Q: How can a nanobody grip a largely helical surface where a tryptophan and small aliphatic side chains lie among charged groups? The target is a bacterial DUF721 domain-containing protein.

Target sequence: MAIPISKAIEKMLRKMNIETTVRQWEVVALWDDIVGENIAKHTRADKISFGKLYVSVDTPVWRNELMFQKNDLLKKVNSRLYKTKIKEIVLR

Starting nanobody: EVQLQASGGGLVQAGGSLRLSCAASRSISEWSIQGWYRQAPGKQRELVASILGGELTYYPDSVKGRFAISRDNAENTVYLQMNSLKPEDTAVYYCNTLASDFRLFWGQGTQVTVSS

Predicted starting complex, target first:
Amino acid sequence: MAIPISKAIEKMLRKMNIETTVRQWEVVALWDDIVGENIAKHTRADKISFGKLYVSVDTPVWRNELMFQKNDLLKKVNSRLYKTKIKEIVLR
Amino acid sequence: EVQLQASGGGLVQAGGSLRLSCAASRSISEWSIQGWYRQAPGKQRELVASILGGELTYYPDSVKGRFAISRDNAENTVYLQMNSLKPEDTAVYYCNTLASDFRLFWGQGTQVTVSS
């Protein structure tokens, strides 16, 4: 059975970047463990794109609080990553 | 909305093998990621294997060459074959799936105990 050209290209690109893709999913899967229960219940790690970790926050109050903690959160996330470091957390 | 049931754990001698199963309550998306994680007492949960799109696998160095993840789409089941087991592999093993819409589902853990 022939694989559509776009799917074949997508598989090639993911194979070449498998380590980065796994880390993106690992951060999402371990978000609660990384940031702790108190932060986790107000947030969700959405995705990593071009070195940025996108995090949804449930209220403006929590988004403001987390803005003051961005460097600490970034350190926690990067301490769990094997080789690649996230450059920035984007709160949205 | 997806329930995962992990099974296959048990007590095994060092050097032995176990195969863990993670059955999904419904079809697993072709473009999703499934993973096996483990947590030993007093330690943080860690990735031991992942599979993307049913084809692309990843293993950390601690288990590479000893563990193999695979997916059977017909059975909606993900497997973890664990060979050459060591006492340091003792942990509760969890499976998960991260769907293409980014919803995360965890299974209940299954205990693996490797005696010397």

A: It has to cover the nonpolar patches without stranding charges away from water. Initially, the binder's Ile33, Leu98 and Phe102 meet target Trp25, its Leu104 and Trp106 meet target Ala29, and its CDR2 loop reaches target Ile18 and Val22. Numbering is sequential along each chain, not by an antibody scheme. All structures and binding effects here are computed, not measured.

Q: What do L98E and L104S do in the binder's CDR3?

A: Predicted affinity decreases. The leucines cover target Trp25 and Ala29, and the mutant cannot be placed reliably. A charge and a hydroxyl probably suit this nonpolar patch poorly.

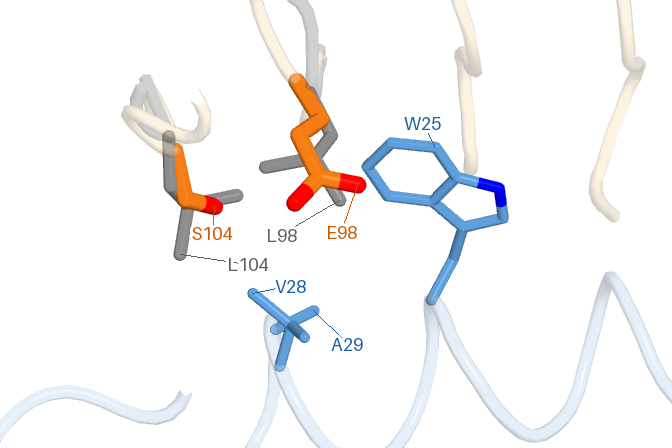
L98E and L104S laid onto the parent's pose near target Trp25, Val28 and Ala29, with old side chains gray, new ones orange and target residues blue. Here and below, any dashes link polar atoms that lie close in one sampled model; some don't hold up in repeat predictions, and the text doesn't count them.

Q: And E55Y with L104Q?

A: This mutant ranks worse, with an uncertain binding mode. Binder Glu55, in CDR2, has no steady partner to lose, so suspicion falls on the polar amide replacing leucine at target Ala29.

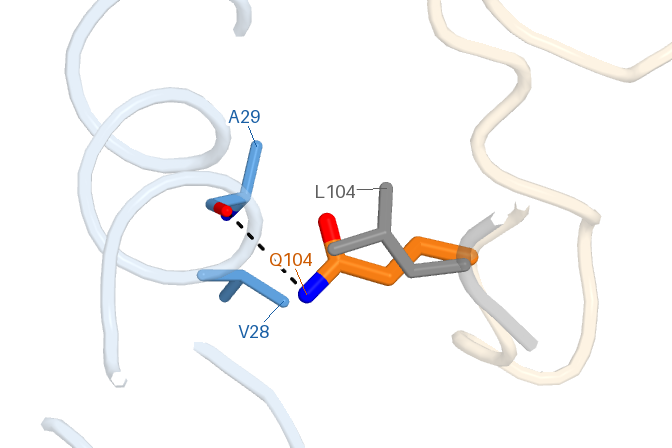
L104Q beside target Val28 and Ala29.

Q: What about L56Y alone, in CDR2?

A: Predicted affinity is essentially unchanged, and the parent stays. Tyrosine rests on target Ile18 as leucine does, so either nonpolar surface seems to serve.

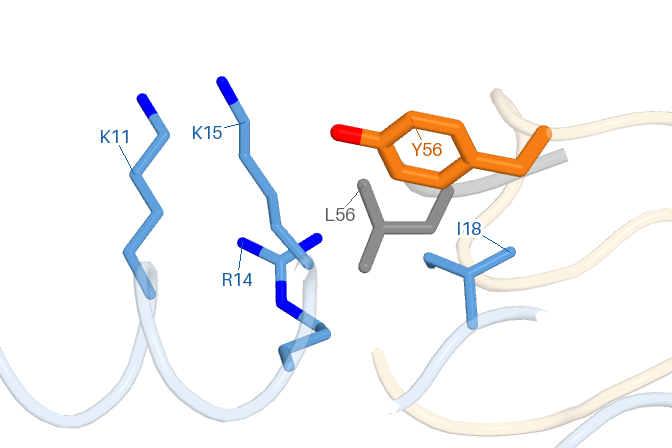
L56Y with target Lys11, Arg14, Lys15 and Ile18.

Q: How do I33V, L52M and L104Y fare?

A: They are computed to be unfavorable, and no clear pose emerges. In the parent, CDR1's Ile33 meets target Trp25, while CDR2's Leu52 grazes target Ile18 and Thr21. Tyrosine may be too bulky at target Ala29, but the effects cannot be separated.

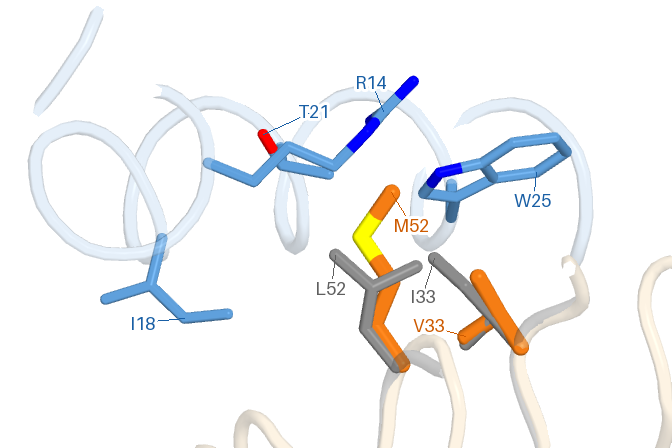
L52M and I33V on the parent's pose, with target Arg14, Ile18, Thr21 and Trp25.

Q: Suppose L52I and L56Y accompany L104E?

A: The mutant is less likely to bind, by the model, and its placement is doubtful. L56Y alone is neutral, so a carboxylate against target Ala29 is a plausible cause, though L52I may contribute.

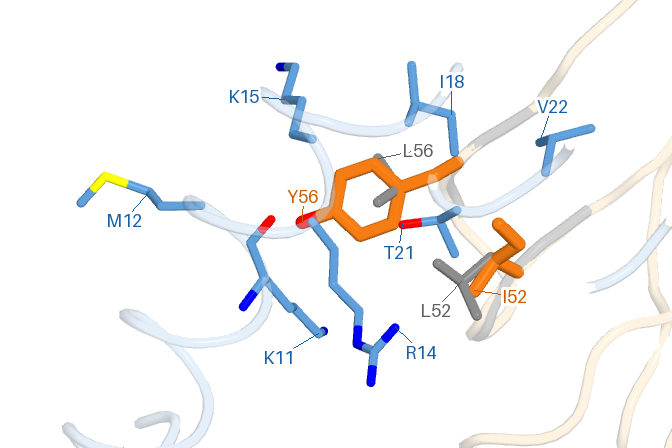
L56Y and L52I on the parent's pose, near target Lys15, Ile18, Thr21 and Val22.

Q: What happens with L52F and L104M?

A: The modelled interaction gets weaker. Both side chains remain hydrophobic, so shape may matter at target Ile18, Thr21 or Ala29, but there is no dependable pose to show how.

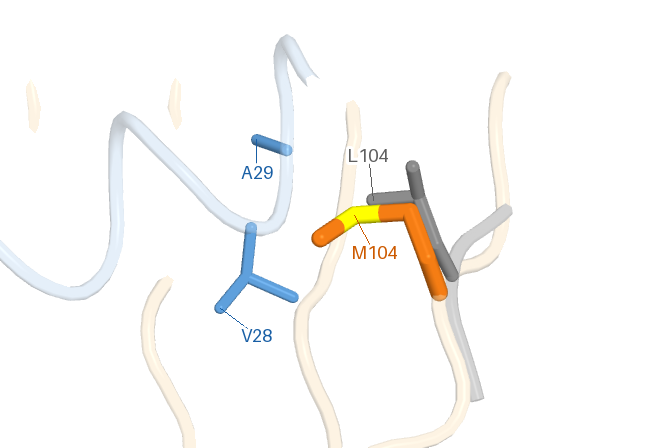
L104M next to target Val28 and Ala29.

Q: And L98I by itself?

A: Predicted affinity increases, and this mutant becomes the parent. Both isomers lie against target Trp25, so the contacts do not explain the gain. Isoleucine's branch nearer the backbone may fit the indole better.

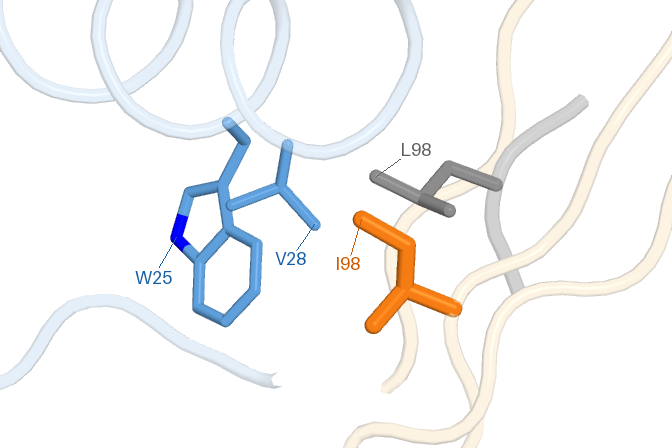
L98I with target Trp25 and Val28.

Q: What follows from S50G and L52V in CDR2?

A: The pair ranks worse. Glycine gives up serine's contact with target Val22, valine still reaches target Ile18, and the pose shifts. Trimming both may leave too little support against the helix.

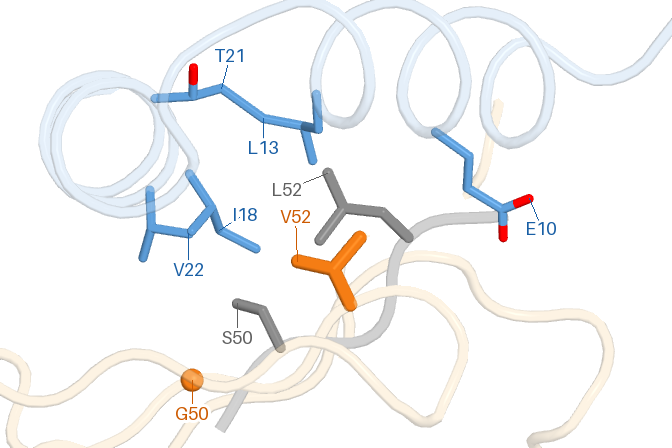
L52V and S50G near target Ile18, Thr21 and Val22.

Q: How about F102K with L104G?

A: Predicted affinity decreases sharply, leaving no trustworthy pose. The parent's Phe102 lies against target Trp25 and Lys47. Lysine may be repelled by the latter, while glycine removes the side chain covering target Ala29.

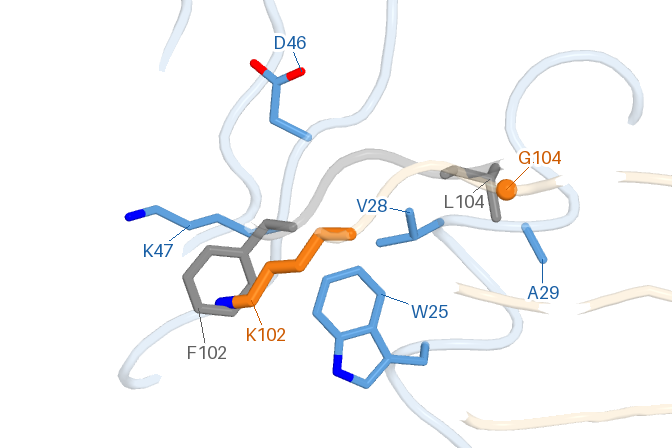
F102K and L104G with target Trp25, Val28, Ala29, Asp46 and Lys47.

Q: What is the effect of I33G, E55D and Y58R?

A: They are computed to be strongly unfavorable, and the arrangement is unresolved. Binder Glu55 only brushes target Lys11, but Ile33 covers target Trp25, and CDR2's Tyr58 contacts target Glu19 and Val22 and hydrogen-bonds to target Arg23. Losing those two nonpolar surfaces probably matters most.

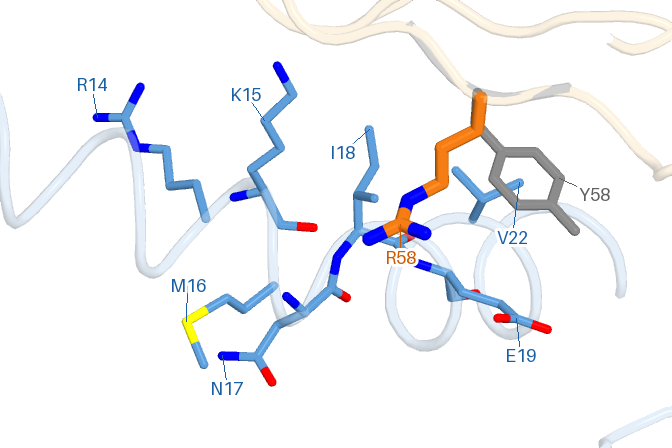
Y58R on the parent's pose, near target Ile18, Glu19 and Val22.

Q: And W31S, I33W and Y58Q?

A: This mutant ranks far worse and cannot be positioned with confidence. It removes the binder rings that meet target Arg14 and Val22, and its new tryptophan may crowd target Trp25. Any of these could be responsible.

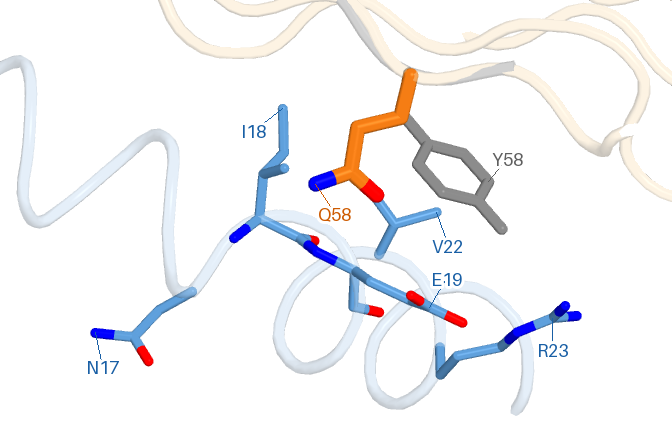
Y58Q on the parent's pose, with target Glu19, Val22 and Arg23.

Q: Where do S50E, L52V and I98L lead?

A: The modelled interaction gets much weaker, with no settled pose. The mutant undoes the favorable isoleucine at target Trp25, shortens the side chain at target Ile18, and puts a charge where serine meets target Val22, possibly burying it.

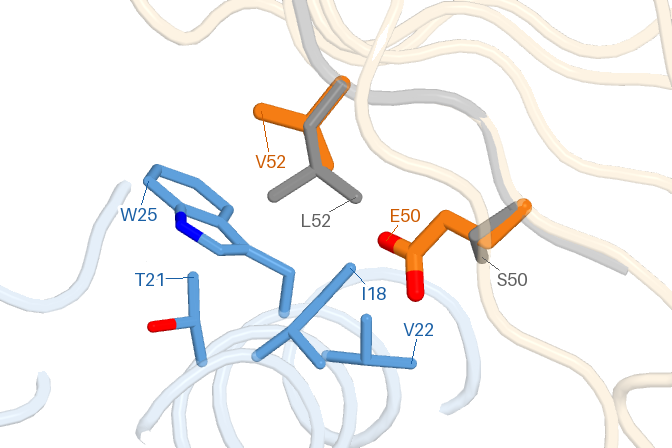
S50E and L52V on the parent's pose, with target Ile18, Thr21, Val22 and Trp25.

Q: What about G53D with L104V?

A: The mutant is more likely to bind, by the model, and replaces the parent. Valine touches target Val28 as well as Ala29, and binder Phe102 gains target Asp46. CDR2 position 53 has no steady contact either way, so valine's compact fit is the likelier explanation, though it is not isolated.

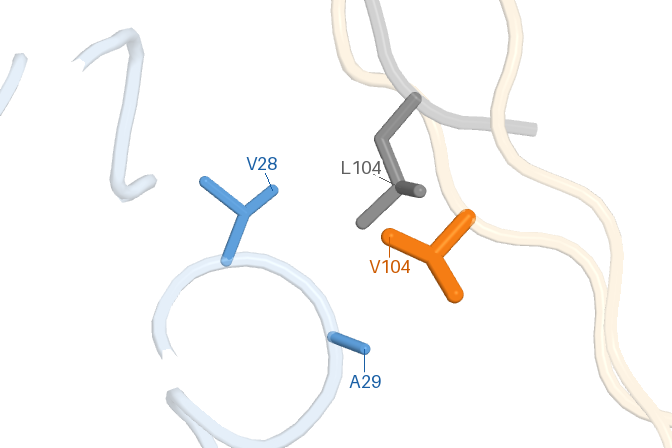
L104V against target Val28 and Ala29.

Q: How do L52I, E55K and I98W compare?

A: Predicted affinity barely moves, so the parent is kept. Tryptophan extends from target Trp25 to Ile5, Val28 and Ala29, residue 52 trades target Ile18 and Thr21 for Ile9, and Lys55 finds no partner. Meanwhile, binder Val104 loses target Val28 and Phe102 loses target Asp46, so gains and losses may cancel.

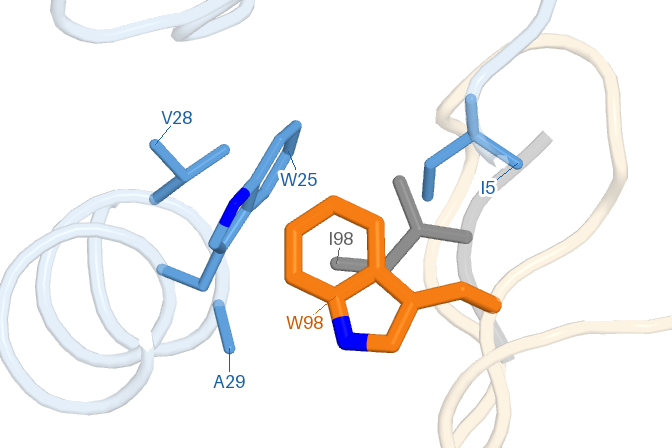
I98W with target Ile5, Trp25, Val28 and Ala29.

Q: And S32P with Y58F?

A: These are computed to be favorable, and both carry forward. Proline in CDR1 meets target Trp25, where serine has no steady contact. Phenylalanine keeps target Glu19, Val22 and Arg23 but loses the hydrogen bond, suggesting that the ring matters more than the hydroxyl. Binder Gln44 also leaves target Arg80.

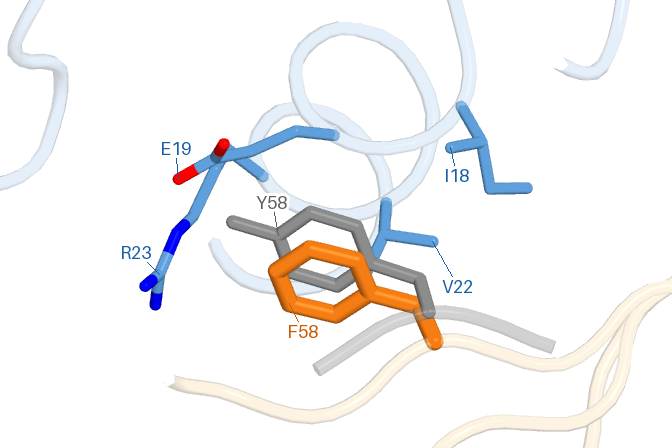
Y58F with target Ile18, Glu19, Val22 and Arg23.

Q: What do I33V, E55G and F102R do?

A: The modelled interaction gets stronger, making this the parent. Valine retains target Trp25, and glycine drops a marginal touch on target Lys11. Arginine contacts target Trp25, Val28 and Arg44 and hydrogen-bonds to the backbone of target Asp46, plausibly combining packing with a polar anchor. Elsewhere, binder Tyr37, Gln44 and Phe58 gain target Ala29, Arg80 and Tyr82 respectively, while binder Arg45 loses its salt bridge to target Asp33. No single substitution can take the credit.

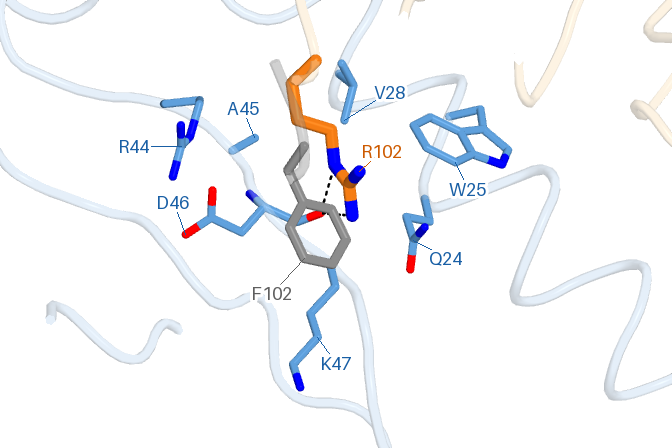
F102R near target Trp25, Val28, Arg44 and Asp46.

Q: What about L52F with V104A?

A: Predicted affinity decreases, and neither is kept. Phenylalanine spreads from target Thr21 to Val22 and Trp25, but alanine keeps only target Ala29, losing Val28. That loss may outweigh the added contacts, or the ring may fit poorly.

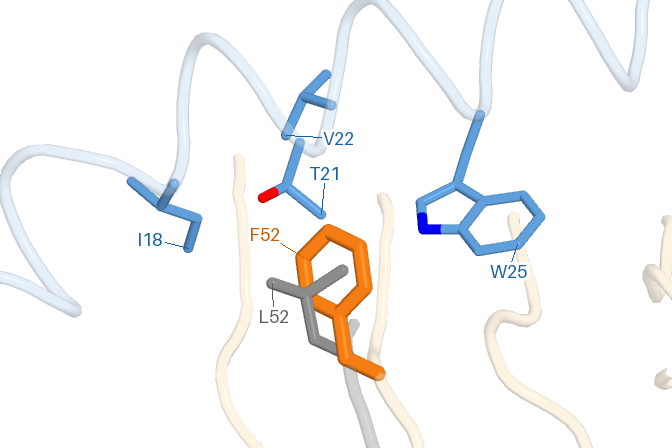
L52F with target Ile18, Thr21, Val22 and Trp25.

Q: Which design is best overall?

A: The one carrying S32P, I33V, G53D, E55G, Y58F, L98I, F102R and L104V. It ranks far better than the start and has a confidently predicted interface.

Final nanobody: EVQLQASGGGLVQAGGSLRLSCAASRSISEWPVQGWYRQAPGKQRELVASILDGGLTFYPDSVKGRFAISRDNAENTVYLQMNSLKPEDTAVYYCNTIASDRRVFWGQGTQVTVSS

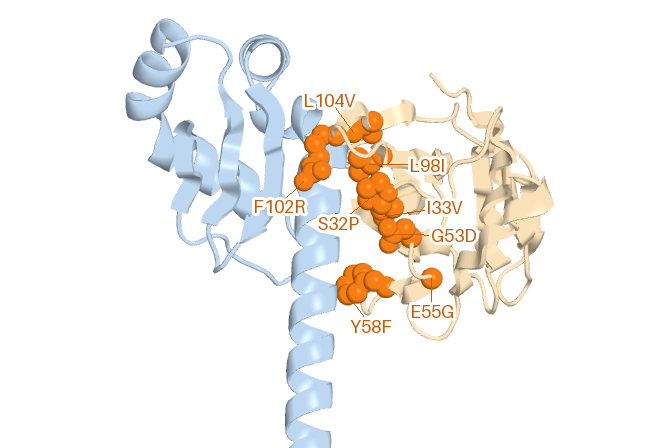
The final complex, with the target pale blue, the binder pale orange and side chains that differ from the start as orange spheres.

Q: What does this target want from a binder?

A: The predictions favor compact nonpolar side chains around target Trp25, Val28 and Ala29: binder Pro32, Val33, Ile98 and Val104. Of these, only Ile98 is supported by a single substitution. Binder Arg102 borders this patch and donates a hydrogen bond to the target backbone.

In CDR2, they favor leucine at 52 against target Thr21, leucine or tyrosine at 56 against target Ile18, and an aromatic ring at 58 against target Val22 and Tyr82. The framework completes the modelled interface: binder Tyr37 and Trp106 cover target Ala29 and Leu30, binder Arg45 hydrogen-bonds with target Arg80 through backbone, and binder Asp61 pairs with target Lys83.

They disfavor mutants with polar, bulky or very small residues at 104, glutamate at 50 or 98, glycine or tryptophan at 33, or no ring at 58, although each of these comes with other substitutions. Extra contacts alone do not ensure higher predicted affinity.